A helix that displays greasy and charged side chains together poses an awkward chemical problem. A binder has to cover the nonpolar surface without stranding the neighboring charges away from water. The site here, on the sugar-specific transcriptional regulator TrmB from Halolamina, was of that kind: a mostly helical patch with phenylalanine and tryptophan set among glutamates and arginines.

The target sequence: MSMAHDPRGPSNIEPEVFEALWRLYRSGETDLLDGGVPTPRLARELGRTRKTVYGVLQRLEAQGVVTQVHGAAPENYRARLSWAPVALLNGGEER

The starting binder, a nanobody: QVQLQESGGGLVQAGGSLRLSCAASGNSVSSFPTGWYRQAPGKEREFVAAILRDGDTIYADSVKGRFTISRDNAKNTVYLQMNSLKPEDTAVYYCASLLGQYWGQGTQVTVSS

The predicted pose of the binder on its target:
Amino acid sequence: MSMAHDPRGPSNIEPEVFEALWRLYRSGETDLLDGGVPTPRLARELGRTRKTVYGVLQRLEAQGVVTQVHGAAPENYRARLSWAPVALLNGGEER
Amino acid sequence: QVQLQESGGGLVQAGGSLRLSCAASGNSVSSFPTGWYRQAPGKEREFVAAILRDGDTIYADSVKGRFTISRDNAKNTVYLQMNSLKPEDTAVYYCASLLGQYWGQGTQVTVSS
């Protein structure tokens, strides 16, 4: 059976979202005060809707591989939640 | 259906080295982000190292500079080279998809002082 998938198919989107989160988080494109990567930034990175990316992130969160963290938006300093890969939080160890 | 099988565990003296292997079947190991986790008795499973589909790597702080993850696509295998081993590295080591859907059975690593 061929493993060829539509680039927008469900089996490809989870690793796309996860790896985009991983890369952006490692590069420091994160909210202030130890925040993560906001959904709109991931959606822009992937060329997908915010709703689609958020749904994928919720599924990954249910699997325990990503989580939301508190931080502050860099543009207006307001508190918001954003996404981080659990593996990179490492029990609260600083970076 | 993807299967992951670890090998290479064993008993080693502190300061020694081991190389763990994770052979994948049922899919290319380069088609999903792969990692190593470990679990010592009475503790929660913890992340050790990962390699992404594009080859980027990440390590837990406790193993940086001592462990190296790599991938050989021709052998469909991911490796964890573990150097300068310490007794606190003693655990069952699991190869897994970082997305959580595929796990190996585990290989025991025991580091004696």

Every structure and outcome described here came from a model's prediction, not from an experiment. Residues are numbered sequentially along each chain, not by an antibody scheme.

At the start, the binder's CDR2 loop lay along the target's Glu19, Trp22, Arg23 and Arg26, while CDR3 covered Phe18 and its neighbors. A script chose the replacements, and each variant was compared with the template, meaning the best design up to that point.

## Variant 1: Leu52Phe and Thr57Val

Both replacements fell in the binder's CDR2. Leu52 had rested against the target's Glu19 and Trp22, and the backbone of Thr57 had hydrogen-bonded to Arg26. For this variant, the interface with the target was predicted to bind better.

Phe52 kept the leucine's partners and also reached Arg23, while Val57 made no lasting contact. The broader ring may have covered the helix more fully, though neither replacement was tested alone. This variant became the template.

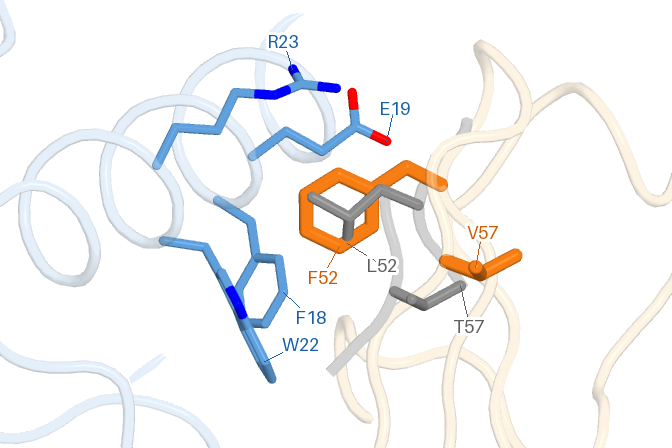
Leu52Phe and Thr57Val near the target's Phe18, Glu19, Trp22 and Arg23, with old side chains in gray, new ones in orange and target residues in blue. Each close-up shows one of several predicted models, with close polar atoms joined by dashes; the discussion ignores those that don't recur across predictions.

## Variant 2: Phe52Leu and Arg53Gln

The binder's Phe52 had spanned the target's Glu19, Trp22 and Arg23. Its neighbor Arg53 had leaned on Pro15 and held Glu19 through both a salt bridge and a backbone hydrogen bond. The takeaway for this pair was that predicted binding deteriorated sharply.

No reliable binding arrangement emerged. Leucine had been workable at position 52 in the starting design, so suspicion fell mainly on Arg53Gln: a neutral glutamine cannot form a salt bridge.

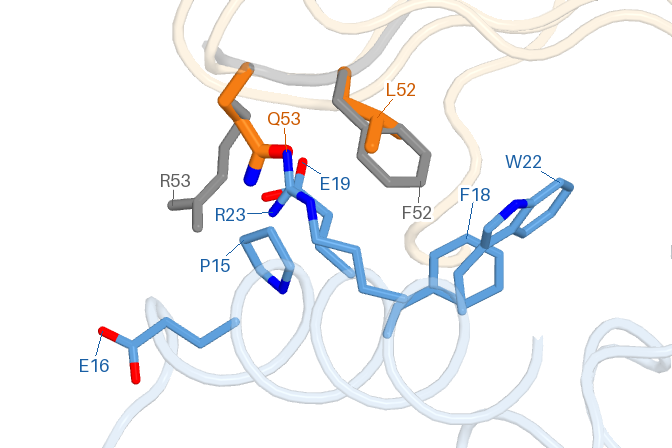
Phe52Leu and Arg53Gln beside the target's Pro15, Glu19, Trp22 and Arg23.

## Variant 3: Ser31Tyr and Leu98Val

In the binder's CDR1, Ser31 had only grazed the target's Pro15, while Leu98 in CDR3 had nestled against Phe18 and Trp22. The computed call was far worse.

The nanobody could not be placed with any certainty. Valine is shorter than leucine and may have fallen short of the aromatic rings, although the bulky tyrosine could also have interfered.

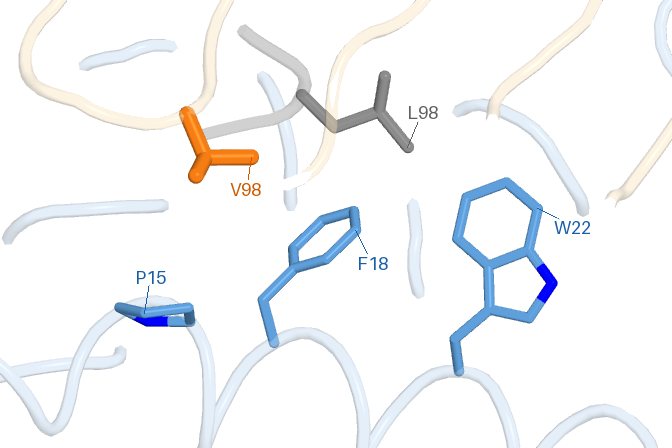
Leu98Val with the target's Pro15, Phe18 and Trp22.

## Variant 4: Arg53Asn and Asp56Asn

These CDR2 residues had both formed salt bridges, Arg53 with the target's Glu19 and Asp56 with Arg23 and Arg26. For this variant, the modelled interface bound much worse.

There was no trustworthy structure to inspect. Asparagine can hydrogen-bond but carries no charge, so the loop had probably lost much of its electrostatic match to the helix.

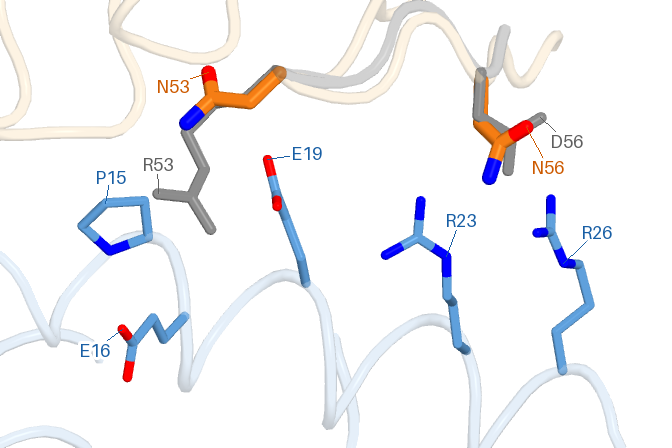
Arg53Asn and Asp56Asn opposite the target's Glu19, Arg23 and Arg26.

## Variant 5: Arg53Leu and Leu99Ala

The binder's Arg53 had engaged the target's Pro15 and Glu19, and Leu99 in CDR3 had lain against Glu14, Pro15, Phe18 and Leu60. Here the takeaway was a steep fall in predicted binding.

The complex was left without a dependable geometry. Leucine offered Glu19 no countercharge, and alanine offered little nonpolar surface, so either loss could have been responsible.

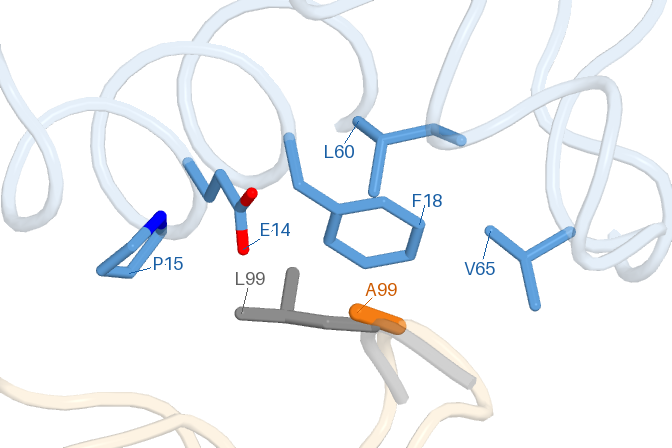
Leu99Ala among the target's Glu14, Pro15, Phe18 and Leu60.

## Variant 6: Pro33Tyr and Phe52Gly

Pro33 in the binder's CDR1 had touched the target's Pro15 and Glu19, and Phe52 had covered Glu19, Trp22 and Arg23. The prediction's call was far worse.

No convincing complex formed in the model. Glycine removed the ring and may have loosened CDR2, while tyrosine may have crowded the space that a compact proline had occupied.

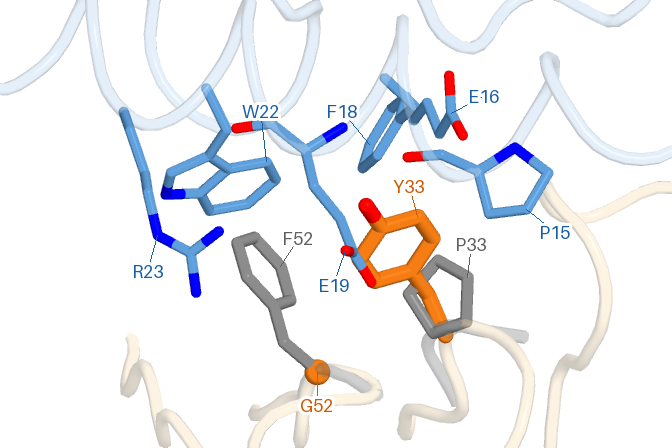
Pro33Tyr and Phe52Gly facing the target's Pro15, Glu19, Trp22 and Arg23.

## Variant 7: Asp56Tyr and Gly100Leu

The binder's Asp56 had paired with the target's Arg23 and Arg26, whereas Gly100 in CDR3 had merely brushed Gln63 and Val65. This variant's interface was predicted to bind worse.

The nanobody shifted. Tyr56 lay against Arg23 without a salt bridge, and Leu100 found no stable partner. The binder's Phe47 gained contact with the target's Leu88, and the backbone of its Tyr59 hydrogen-bonded to Arg26, but these gains apparently did not offset the lost charge or any strain from replacing glycine.

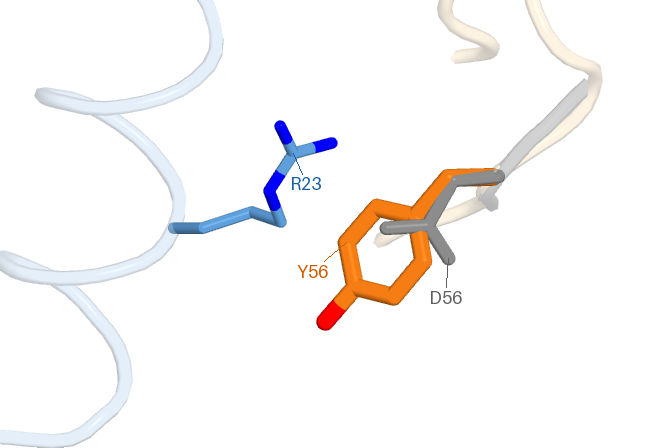
Asp56Tyr next to the target's Arg23.

## Variant 8: Val29Ile and Ile58Thr

Val29 in the binder's CDR1 had made no persistent contact, and Ile58 in CDR2 had sat against the target's Trp22. The takeaway was that predicted binding improved.

Thr58 stayed against Trp22 and added a hydrogen bond to Arg26, while Ile29 remained out of contact. Engaging the arginine as well as the tryptophan was a plausible benefit, though an indirect effect of Ile29 could not be excluded. Both replacements entered the template.

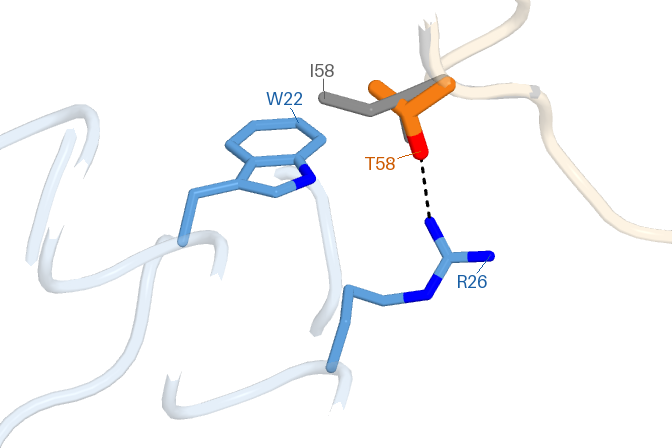
Ile58Thr beside the target's Trp22 and Arg26.

## Variant 9: Asp54Gly and Leu98Asp

Asp54 in the binder's CDR2 had formed a salt bridge with the target's Arg23, and Leu98 had contacted Phe18 and Trp22. The modelled call was much worse.

The binder's position became uncertain. Burying a carboxylate against aromatic rings is usually costly because it must shed water, and losing the Asp54 salt bridge may have compounded the damage.

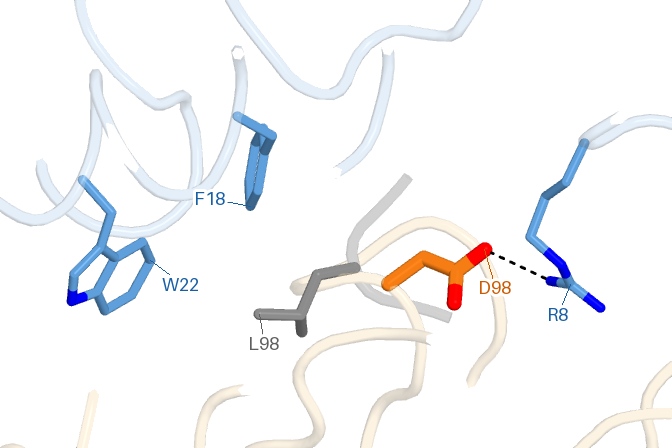
Leu98Asp with the target's Arg8, Phe18 and Trp22.

## Variant 10: Asp56Glu and Thr58Phe

In this template, the binder's Asp56 had paired with the target's Arg23, while Thr58 had touched Trp22 and hydrogen-bonded to Arg26. For this variant, the interface was predicted to bind far better.

Glu56 preserved the salt bridge, Phe58 lay against both Trp22 and Arg26, and the binder's Ala50 regained contact with Trp22. The hydrogen bond was evidently dispensable. An aromatic ring can sit well against both tryptophan and arginine, which may explain the gain, but glutamate's longer reach could also have helped. The pair was carried forward in the template.

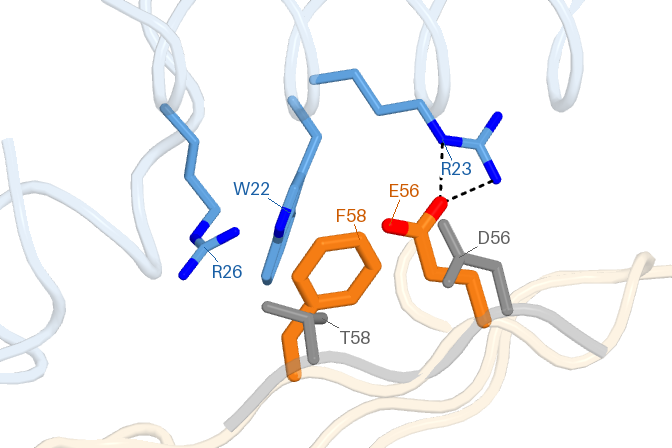
Thr58Phe and Asp56Glu against the target's Trp22, Arg23 and Arg26.

## Variant 11: Ser31Met and Gln101Asn

The binder's Ser31 had skimmed the target's Pro15, and Gln101 in CDR3 had made glancing contact with Gln63. The takeaway was that computed binding held about steady.

Met31 and Asn101 touched the same partners just as lightly, suggesting that these rim positions contributed little. The template stayed as it was.

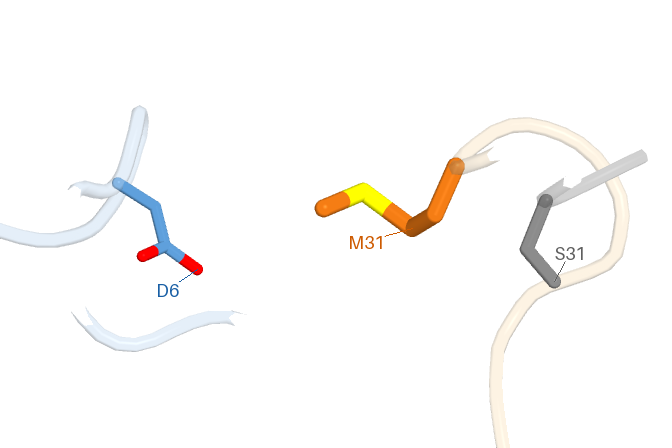
Ser31Met shown with the target's Asp6.

## Variant 12: Ser31Gln and Leu99Gln

The binder's Ser31 had sat at the fringe of the target's Pro15, while Leu99 had covered Glu14, Pro15 and Phe18. The predicted call was worse.

Gln31 only grazed Asn12 and Pro15, and Gln99 retained Pro15 but lost Glu14 and Phe18. Since position 31 had tolerated methionine, the likelier cause was the polar amide at 99, a poor substitute for leucine beside Phe18.

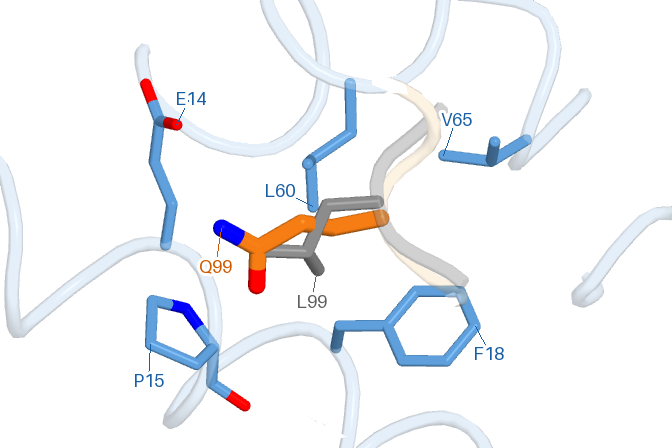
Leu99Gln near the target's Glu14, Pro15 and Phe18.

## Variant 13: Phe58Lys and Leu98Phe

Both binder residues had touched the target's Trp22, with Phe58 also meeting Arg26 and Leu98 meeting Phe18. For this variant, the computed interface bound far worse.

No credible docking arrangement was found. Lysine would have brought a positive charge toward Arg26, and phenylalanine may have been too bulky at 98, but the effects could not be separated.

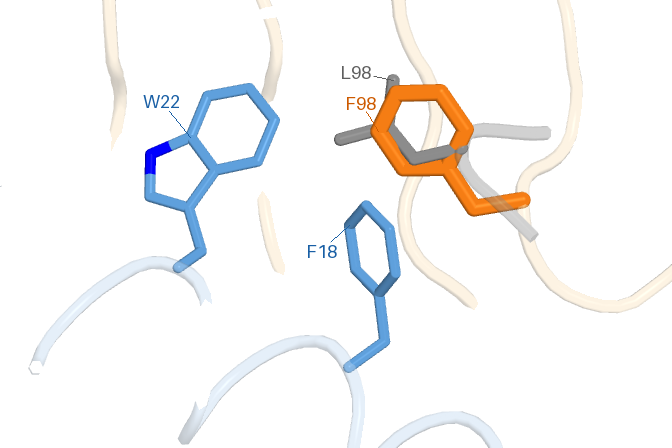
Leu98Phe beside the target's Phe18 and Trp22.

## Variant 14: Leu98Ile and Gly100Thr

In the binder's CDR3, Leu98 had rested on the target's Phe18 and Trp22, and Gly100 had lightly touched Gln63 and Val65. The takeaway was a large decline in predicted binding.

Both new residues kept the same partners. The binder's Gln101 gained contact with the target's Val65, and its Phe47 lost Ala87. These modest changes did not explain so large a drop, though both new side chains branch next to the backbone and might have strained the loop.

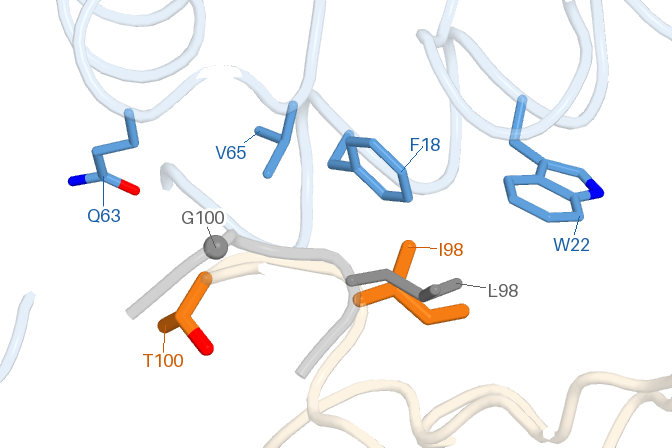
Leu98Ile and Gly100Thr with the target's Phe18, Trp22, Gln63 and Val65.

## Variant 15: Phe52Tyr and Leu98Ile

The binder's Phe52 had lain across the target's Glu19, Trp22 and Arg23, and Leu98 against Phe18 and Trp22. The computed call was far worse.

The model gave no dependable placement. Leu98Ile was shared with the previous variant, strengthening the suspicion that leucine's exact shape mattered, although tyrosine's hydroxyl may also have been hard to accommodate.

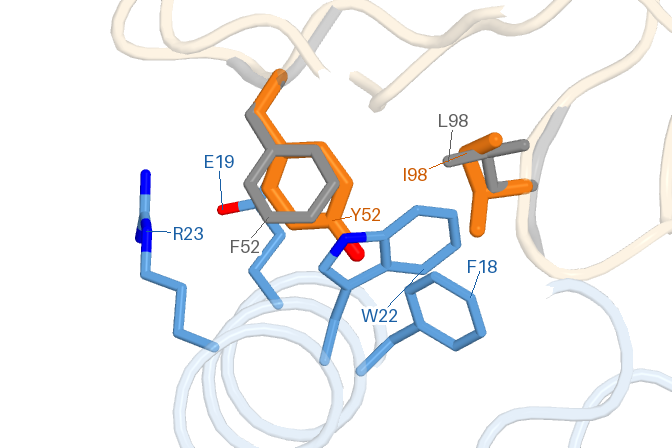
Phe52Tyr and Leu98Ile facing the target's Phe18, Glu19, Trp22 and Arg23.

## Variant 16: Arg53Phe and Leu99Phe

The binder's Arg53 had touched the target's Pro15 and paired with Glu19, while Leu99 had met Glu14, Pro15 and Phe18. This variant's interface was predicted to bind much worse.

Its bound structure remained unresolved. Phenylalanine could not replace the charge at 53 and may have overfilled the space at 99.

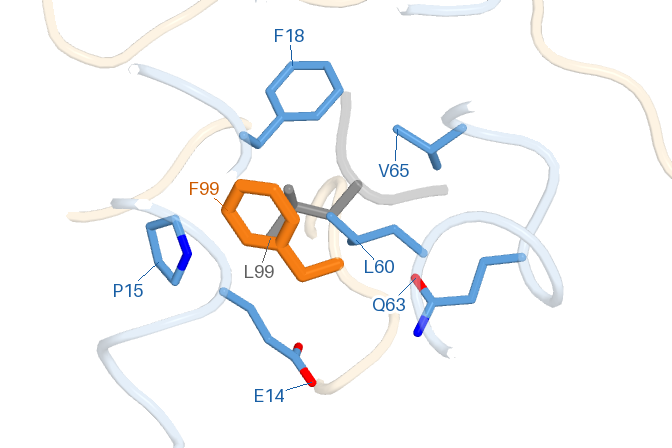
Leu99Phe among the target's Glu14, Pro15, Phe18 and Leu60.

## What the target asked of a binder

The best design overall was variant 10, which carried Val29Ile, Leu52Phe, Asp56Glu, Thr57Val and Ile58Phe relative to the start. It was predicted to bind far better than the starting nanobody, with a confidently modelled interface.

Its sequence: QVQLQESGGGLVQAGGSLRLSCAASGNSISSFPTGWYRQAPGKEREFVAAIFRDGEVFYADSVKGRFTISRDNAKNTVYLQMNSLKPEDTAVYYCASLLGQYWGQGTQVTVSS

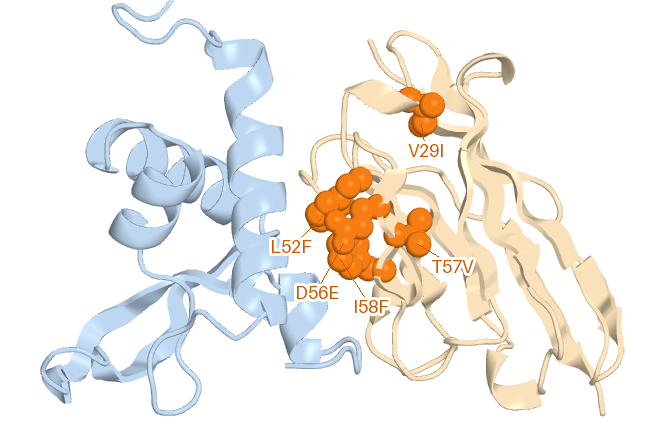
The final complex, with the target in pale blue, the binder in pale orange and side chains that differ from the start as orange spheres.

The predictions favored nonpolar cover for the target's Phe18 and Trp22. In CDR2, that meant phenylalanines at binder positions 52 and 58, each touching Trp22 and a nearby arginine, supported by Ala50 and the framework's Phe47. In CDR3, it meant leucines at 98 and 99. Every variant that changed either leucine fared worse, whether the substitute was smaller, larger, polar or differently branched, though always alongside a second replacement.

Around that core, the predictions favored matched charges: the binder's Arg53 for the target's Glu19, and acidic side chains at 54 and 56 for Arg23. They argued against removing those charges, putting polar groups against Phe18 or, more tentatively, adding bulk at Pro33 and Gly100. Rim positions 31 and 101 appeared to leave more room for change.